The target is a peptidase from Bacteroidota.

Target sequence: MRFFLVLAVLAILSFKPASSYKLSDSKIKTALSFCQKNNMDTSVCIMIDMSIHSGKNRIFVYNFKQKEIIIAGLCAHGVGGGSTPVKPMFSNKIGSNCTSLGKYKVKGRSYSNWGINIHYKMDGLEETNNNAFKRIVVLHSYTPVPDREIFPQTLFGQSAGCPVLSDGTMKKIDNLLKTKKKPVLLWIYI

Starting minibinder sequence: MSEWDKAHKAKEYMFGLMEKLGEAPNEKELYEYLEEQKEKGINPEVHEALKQMAEATIKVQRQ

In silico complex, binder last:
């Protein structure tokens, strides 16, 4: 009698390709309306779904005209407030080292010592994230961050509240963002 | 260097500590790190900003 066939079937059922992720139509409509009302770029937005496991793609660039995700990658969450590798805790407090939920505008491309040497400054636009500029929240990369999904392994320890990306993902995002005349929406949600 | 630029450089040092530890630093680790970076020749203005960040973190942790 052979007992190995059942284990192979269970492993297949647990696998999900990252390319099957779909953004909520409600969130897309909200993001576009917000960009229009706030004089922000209406071609793309950046969506970070913190309900997704840290070892999976959870930062997405959505193209409003093409109606599709054009960039996907890993994104670290903050280590503070009792956050774990699989469960982020959220706070806007200065010093918390937590991710802050809410809508941001991405602007102010500048030098960073980390990753591809580029960061974008982030302003929080809601009560939940309005300390982001004082907290020095930036979009940037860190070279040890993997450039592909590592699930079931986790991504933890690289962030004090900043969205920290792989170099490959950050390069794609930088190539896109540096052509934009208006601030781009970045929305962190669960 | 602007105040923002000093704070950003200080935050890069904080990221380095967090990456080394794999978790949020505690109060002892923060003070030891401040002294270590001072001995290694960190820019004094960046060190002051790093100290202020560490103290803000300690204040939150004590709540």
């Amino acid at each position: 009698m052979r007992f190995f066939l059942v284990l192979a079937v269970l492993a297949i059922l647990s696998f999900k390709p990252a390319s099957s992720y779909k953004l909520s139509d409600s969130k897309i409509k909200t993001a576009l309306s917000f960009c229009q009302k706030n004089n922000m770029d209406t071609s793309v937005c950046i969506m970070i779904d913190m309900s997704i496991h840290s070892g999976k793609n959870r930062i997405f660039v959505y193209n409003f005209k093409q109606k599709e995700i054009i960039i996907a990658g890993l994104c670290a969450h903050g280590v503070g407030g009792g956050s774990t590798p699989v469960k982020p805790m959220f706070s806007n407090k200065i010093g918390s080292n937590c991710t802050s939920l809410g809508k941001y505008k991405v602007k102010g491309r500048s030098y960073s010592n980390w990753g591809i040497n580029i960061h974008y400054k982030m302003d929080g636009l809601e009560e939940t994230n309005n300390n982001a500029f004082k907290r020095i929240v930036v979009l940037h990369s860190y070279t040890p961050v993997p450039d592909r999904e590592i699930f079931p392994q986790t991504l933890f320890g690289q962030s004090a509240g900043c969205p920290v990306l792989s170099d490959g993902t950050m390069k794609k995002i930088d190539n896109l963002l540096k052509t934009k005349k208006k601030p781009v929406l970045l929305w962190i949600y669960i | 260097m602007s105040e923002w630029d000093k704070a950003h450089k200080a935050k890069e040092y904080m990221f380095g500590l967090m990456e080394k530890l794999g978790e949020a630093p505690n109060e002892k680790e923060l003070y030891e790190y401040l002294e270590e970076q001072k001995e290694k020749g960190i820019n004094p203005e960046v060190h002051e900003a790093l100290k202020q960040m560490a103290e803000a973190t300690i204040k939150v942790q004590r709540q």

All structures and binding outcomes here are computed predictions, and none has been measured in an experiment.

What does Trp4→Met do in the binder's first helix? Predicted binding is greatly reduced relative to the template, meaning the best design so far, which for now is the starting one. Trp4 lies against the target's His119, Lys121, Phe133, Ile136 and Val138, and forms a hydrogen bond with the backbone of Phe133. With methionine, the binder cannot be placed reliably on the target. A thin, flexible side chain probably cannot replace the broad indole ring or its hydrogen bond donor, and Trp4 stays.

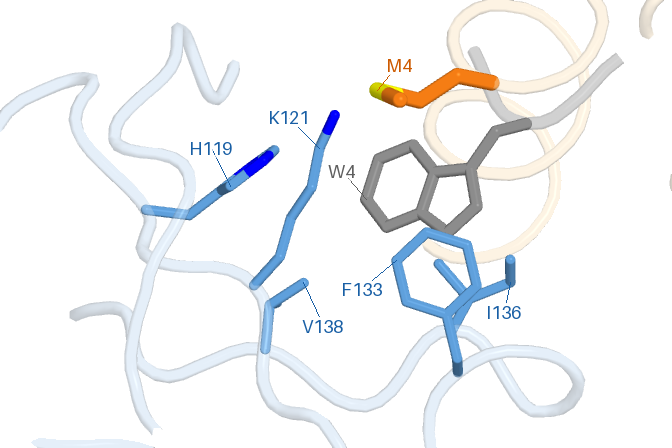
Trp4→Met is laid onto the template's pose, with the old side chain in gray, the new one in orange and target residues His119, Lys121, Phe133, Ile136 and Val138 in blue. Throughout, dashed lines are the polar contacts of just the one model drawn; a bond that most other predictions lack is treated as absent in the text.

How does Lys11→Leu fare, two turns along the same helix? It ranks far worse and is dropped. Lys11 rests against the target's Ile136 and donates hydrogen bonds to the backbone of Arg135 and Ile136, whereas the variant has no dependable binding pose. Leucine offers hydrocarbon but no amino group, which suggests that reaching those backbone carbonyls is an important part of the lysine's role.

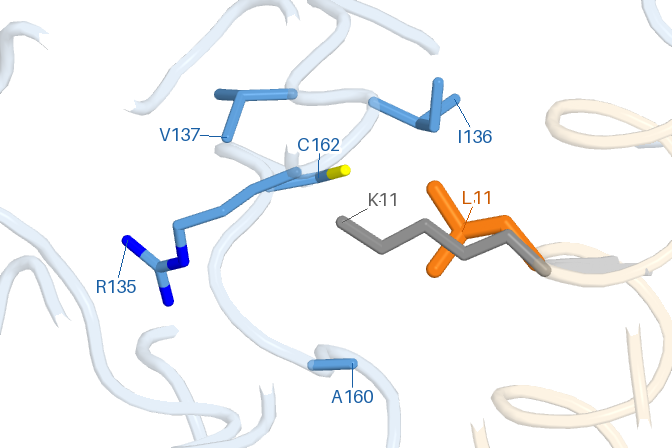
Lys11→Leu is overlaid on the template's pose near target residues Arg135, Ile136 and Val137.

What follows from Met18→Ser, further along the first helix? The variant comes out far behind in the prediction, so the template stands. Met18 touches the target's Val79, Asn97 and Ala160, and with serine the binder's position becomes uncertain. A short, polar side chain would likely leave this largely nonpolar patch uncovered.

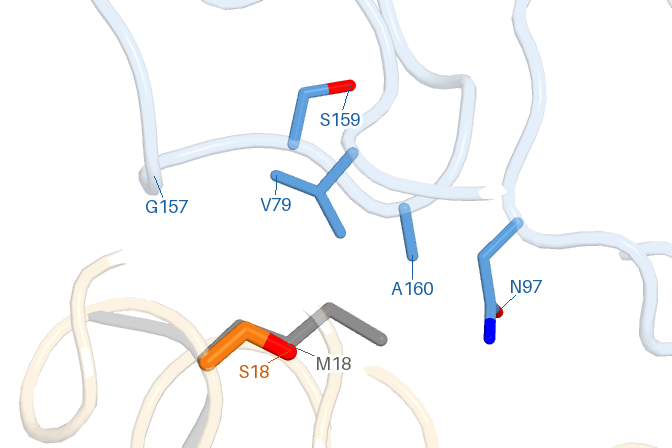
Met18→Ser is set on the template's pose beside target residues Val79, Asn97 and Ala160.

Where does Glu12→Thr, in the middle of that helix, rank? It scores far below the template and is not kept. Glu12 hydrogen-bonds to the target's Ser112 and to both the side chain and backbone of Asn113. The variant yields no trustworthy complex. Threonine can form hydrogen bonds too, but it is probably too short to reach this target loop, and its branched shape is less suited to a helix.

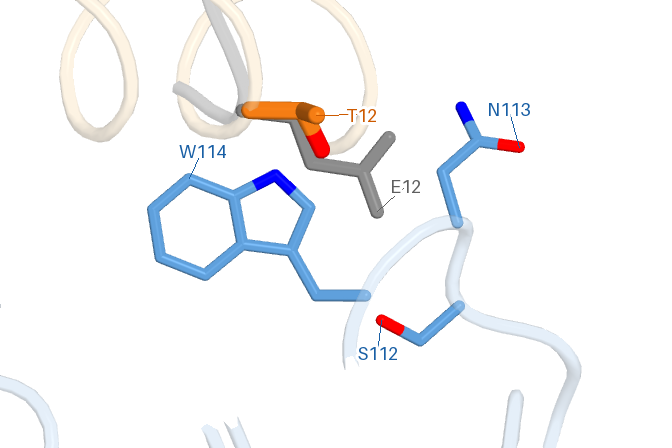
Glu12→Thr is superimposed on the template's pose with target residues Ser112, Asn113 and Trp114.

What is the effect of Met18→His? The mutation is predicted to be very harmful, and methionine remains. Its contacts with the target's Val79, Asn97 and Ala160 give way to an arrangement too uncertain to interpret. Histidine is much larger than serine, so bulk alone seems insufficient here. A rigid, polar ring may be a poor partner for the methyl groups of valine and alanine.

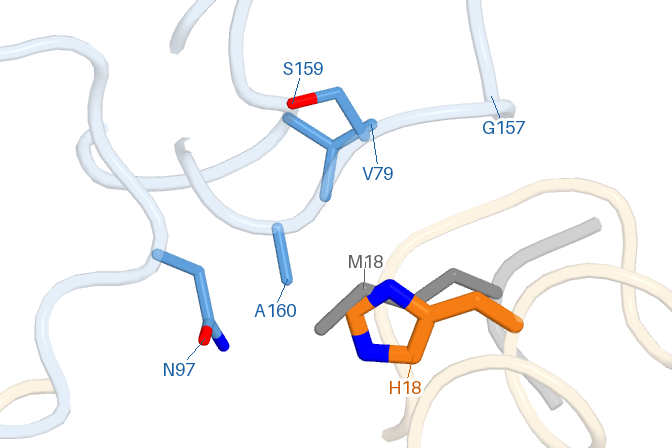
Met18→His appears with target residues Val79, Asn97, Gly157, Ser159 and Ala160.

How does Ala7→Val, in the first helix, compare with the template? It ranks far worse and is set aside. Ala7 sits against the target's Ile136, but the valine variant has no reliable pose, so its contacts cannot show the cause. One possibility is that valine, which branches right next to the backbone, fits awkwardly here or weakens the helix.

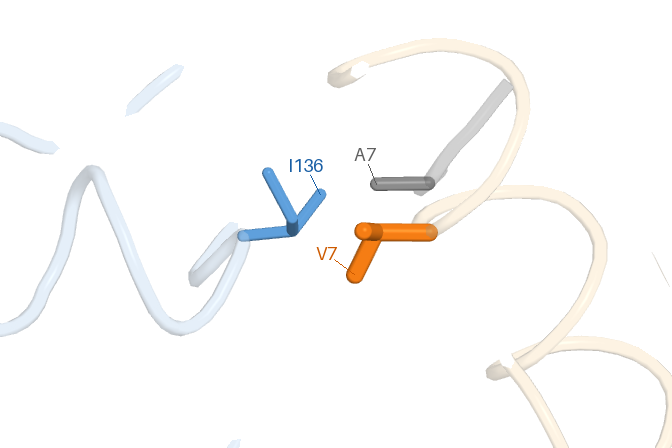
Ala7→Val is shown next to the target's Ile136.

What happens with Ala24→Lys, in the loop after the binder's first helix? Predicted binding is sharply reduced, and the template keeps its alanine. Ala24 makes a nonpolar contact with the target's Val79, and with lysine the prediction no longer settles on a binding position. A long, charged side chain may be hard to accommodate where the binder's loop meets the target's.

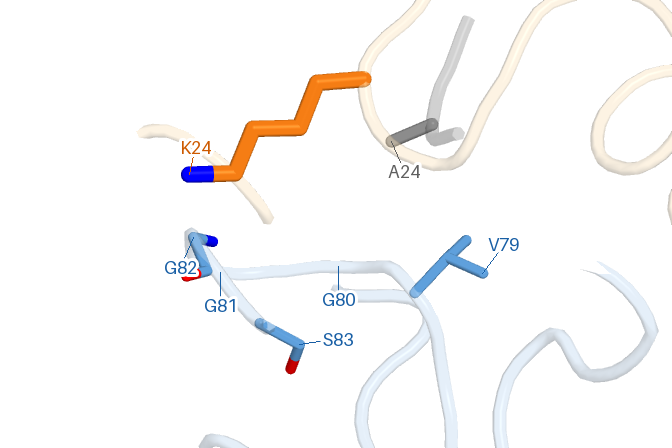
Ala24→Lys is laid onto the template's pose alongside the target stretch from Val79 to Ser83.

What does Thr57→Val do in the binder's third helix? It comes out far behind in the prediction and is discarded. Thr57 forms hydrogen bonds with the target's Asn97 and the backbone of Gly95, while the variant cannot be positioned with any certainty. Valine has nearly the same shape as threonine, with a methyl in place of the hydroxyl, so the loss of those bonds is the likely cause.

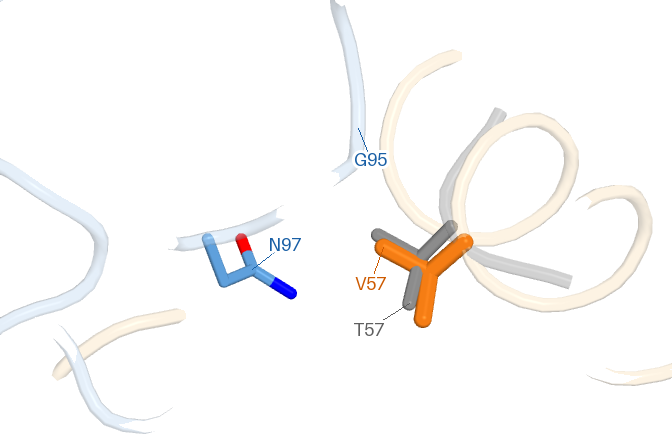
Thr57→Val is overlaid on the template's pose with target residues Gly95 and Asn97.

How does the loop respond to Ala24→Asp? This variant scores far below the template, and Ala24 again stays. Where alanine meets the target's Val79, aspartate gives no credible pose. Both a long positive side chain and a short negative one fare badly, which suggests that this spot prefers something small and uncharged.

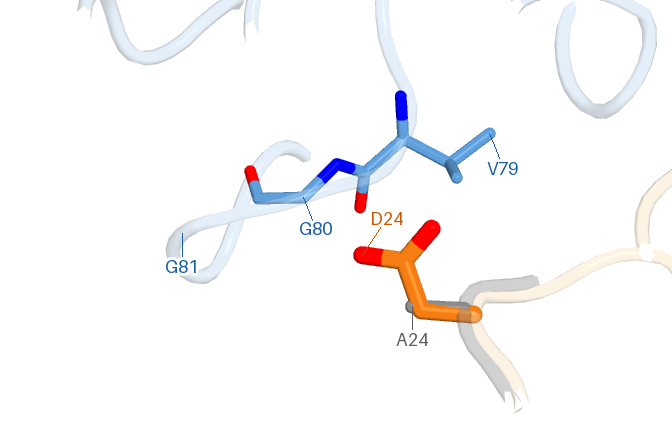
Ala24→Asp is placed on the template's pose near target residues Val79, Gly80 and Gly81.

What about Glu23→Arg, one position earlier in that loop? Predicted binding is greatly improved, and this variant becomes the template. Glu23 only grazes the target's Val79 and Phe156, and Arg23 brushes the same residues and Gly157 just as lightly. Such faint contacts do not explain so large a gain. Reversing the charge may suit the local electrostatics or steady the binder's loop, but that is conjecture.

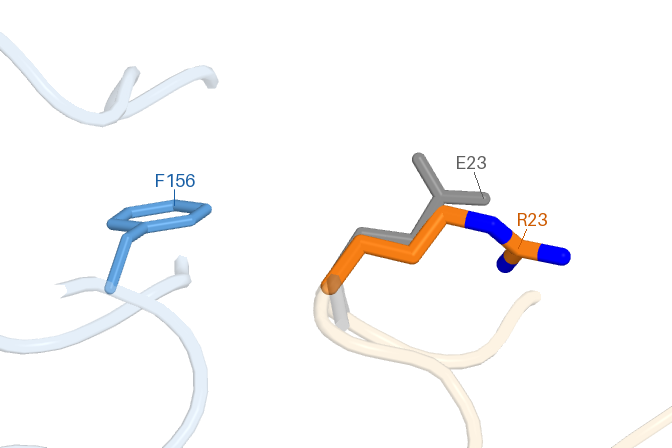
Glu23→Arg is drawn with the target's Phe156.

With Arg23 in place, how does Thr57→Ile fare? It ranks worse than the new template, so threonine is retained. Isoleucine still touches the target's Gly95 and Asn97 but cannot hydrogen-bond to them, and the binder's Val60 loses its contact with the target's Ser96. Together with the valine result, this points to a need for the hydroxyl. The smaller setback need not mean that isoleucine fits better than valine, because the two mutations are made on different templates.

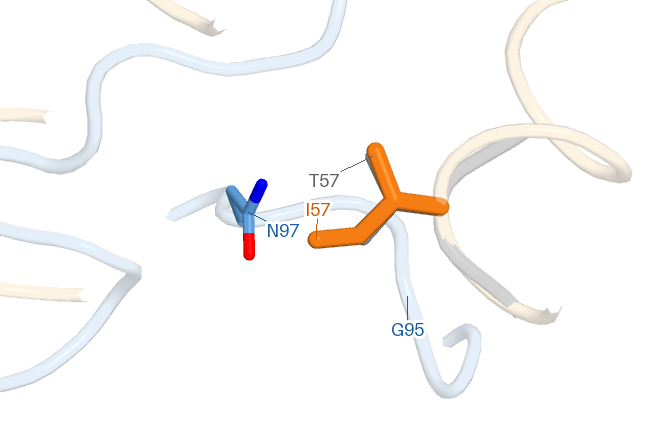
Thr57→Ile is shown beside target residues Gly95 and Asn97.

What does Met18→Ile do on this template? It comes out ahead in the prediction and is carried forward with Arg23. Ile18 keeps methionine's contacts with the target's Val79 and Ala160 but no longer touches Asn97. A backbone hydrogen bond between the binder's Glu19 and the target's Gly157 also disappears, so added contacts do not account for the gain. Unlike serine and histidine, isoleucine preserves the position's hydrophobic character, and it may cover the patch with less flexibility to give up than methionine.

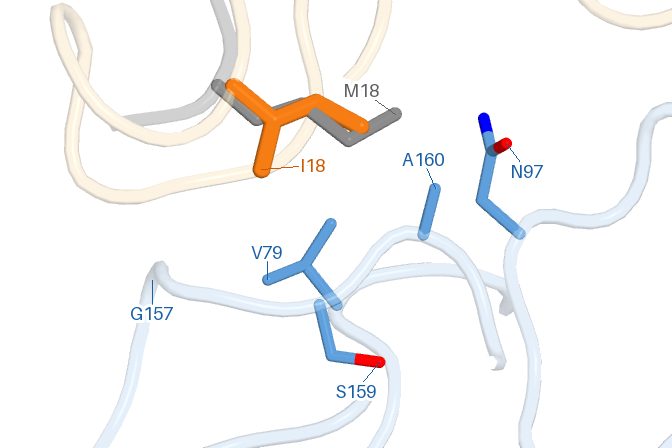
Met18→Ile appears among target residues Val79, Asn97, Gly157, Ser159 and Ala160.

Where does Ala56→Ser, in the third helix, leave the design? Predicted binding is essentially unchanged, and the template keeps Ala56. Both alanine and serine lean against the target's Ile94. The added hydroxyl gains no hydrogen bond to the target, and either small side chain seems adequate for this contact.

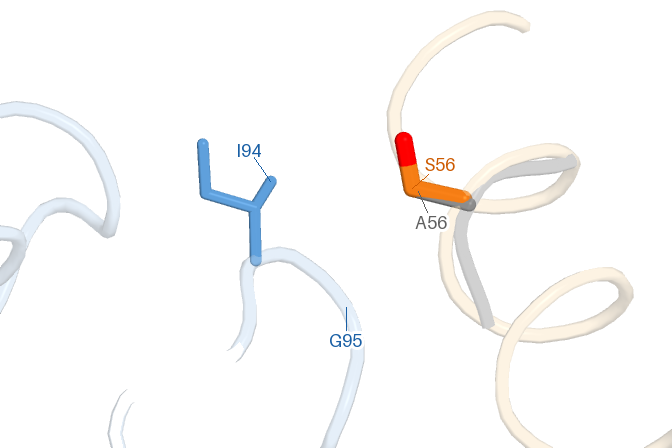
Ala56→Ser is drawn with target residues Ile94 and Gly95.

What comes of Gln52→Glu, a turn earlier in the same helix? The variant ranks about level with the template and is not adopted. Neither glutamine nor glutamate makes a consistent contact with the target, which is probably why the added negative charge matters so little.

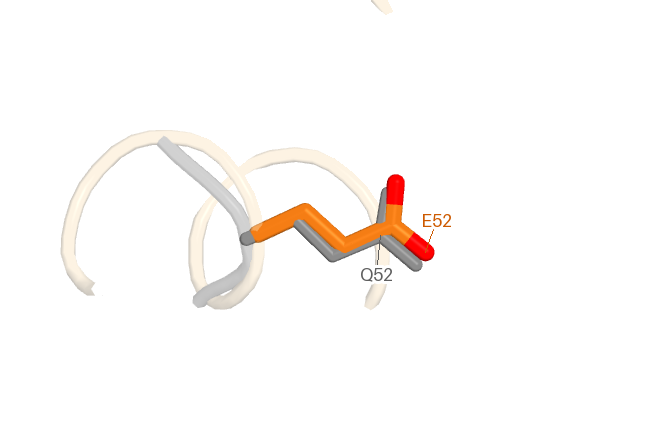
Gln52→Glu is shown with no target residue near enough to be drawn.

How does Phe15→Ile, back in the first helix, compare? It is predicted to be harmless but no help, so Phe15 stays. In the current template, the phenyl ring touches the target's Trp114, His140, Tyr142 and Gln158, while isoleucine reaches only Trp114. The shrinking footprint is not reflected in the outcome. Perhaps a hydrophobic contact with Trp114 supplies most of what this position contributes.

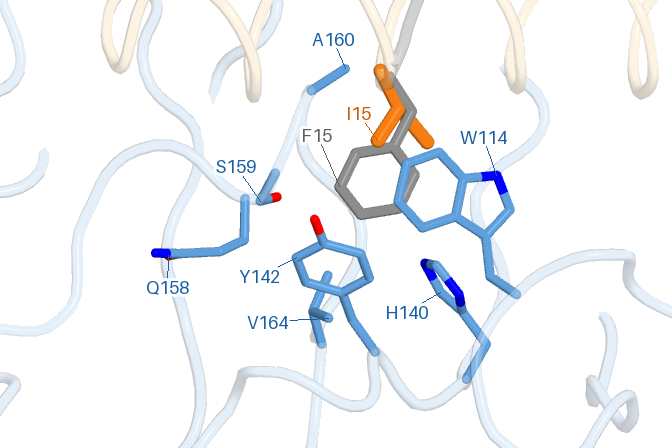
Phe15→Ile appears with target residues including Trp114, His140, Tyr142 and Gln158.

What is the effect of His8→Trp, also in the first helix? It scores about the same as the template, which keeps histidine. His8 hydrogen-bonds to the target's His119 and lies against both that residue and Ile136. Tryptophan spreads further, to the target's Ser112 and Val138, but gives up the hydrogen bond, and the binder's Trp4 loses its bond to the backbone of the target's Phe133. The broader contact may roughly offset these polar losses.

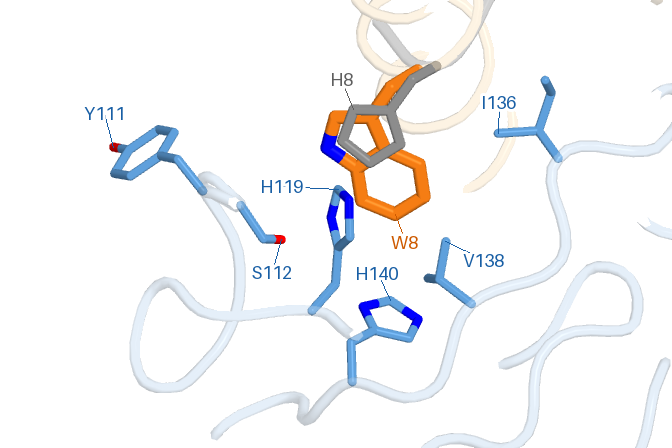
His8→Trp is shown with target residues including Ser112, His119, Ile136 and Val138.

What does Ala7→Lys do? Predicted binding is about unchanged, and the mutation is not taken up. Lysine touches the target's Ile136 as alanine does, presumably through its hydrocarbon stem. Position 7 can therefore hold a longer side chain, at least on this template. The earlier valine result may reflect branching near the backbone, or a starting design that is more easily unsettled.

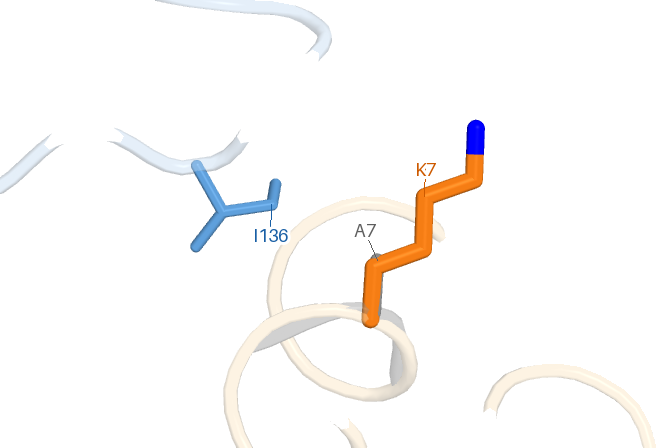
Ala7→Lys is drawn beside the target's Ile136.

The best design overall carries Glu23→Arg + Met18→Ile. It ranks far better than the starting design, and its interface is predicted with confidence.

Final minibinder sequence: MSEWDKAHKAKEYMFGLIEKLGRAPNEKELYEYLEEQKEKGINPEVHEALKQMAEATIKVQRQ

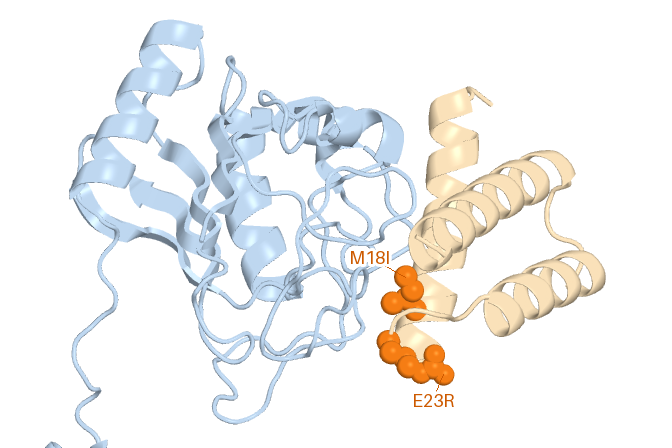
The whole final complex shows the target in pale blue and the binder in pale orange, with the side chains of Glu23→Arg + Met18→Ile as orange spheres.

Against this target, the predictions favor a binder whose first helix combines hydrophobic contacts with well-placed hydrogen bonds. They favor tryptophan at position 4 for the target surface around Phe133 and Ile136, lysine at 11 for the target backbone at Arg135 and Ile136, and glutamate at 12 for the target's Ser112 and Asn113. Position 18 does best with a nonpolar side chain against the target's Val79 and Ala160, with isoleucine ahead of methionine. In the binder's loop, arginine is strongly preferred to glutamate at 23, for reasons the contacts leave open, and alanine is preferred at 24. On the third helix, threonine at 57 supplies a hydroxyl for the target's Gly95 and Asn97.

The binder has some freedom elsewhere, since Lys7, Trp8, Ile15, Glu52 and Ser56 are each predicted to be harmless when introduced singly into the best design. The predictions argue against replacing the ring at 4 with methionine, removing the hydrogen-bonding group at 11 or 57, shortening 12 to threonine, and placing valine at 7, a polar residue at 18 or a charge at 24. All the largest setbacks arise on the starting design, so their size may differ on a template with stronger predicted binding.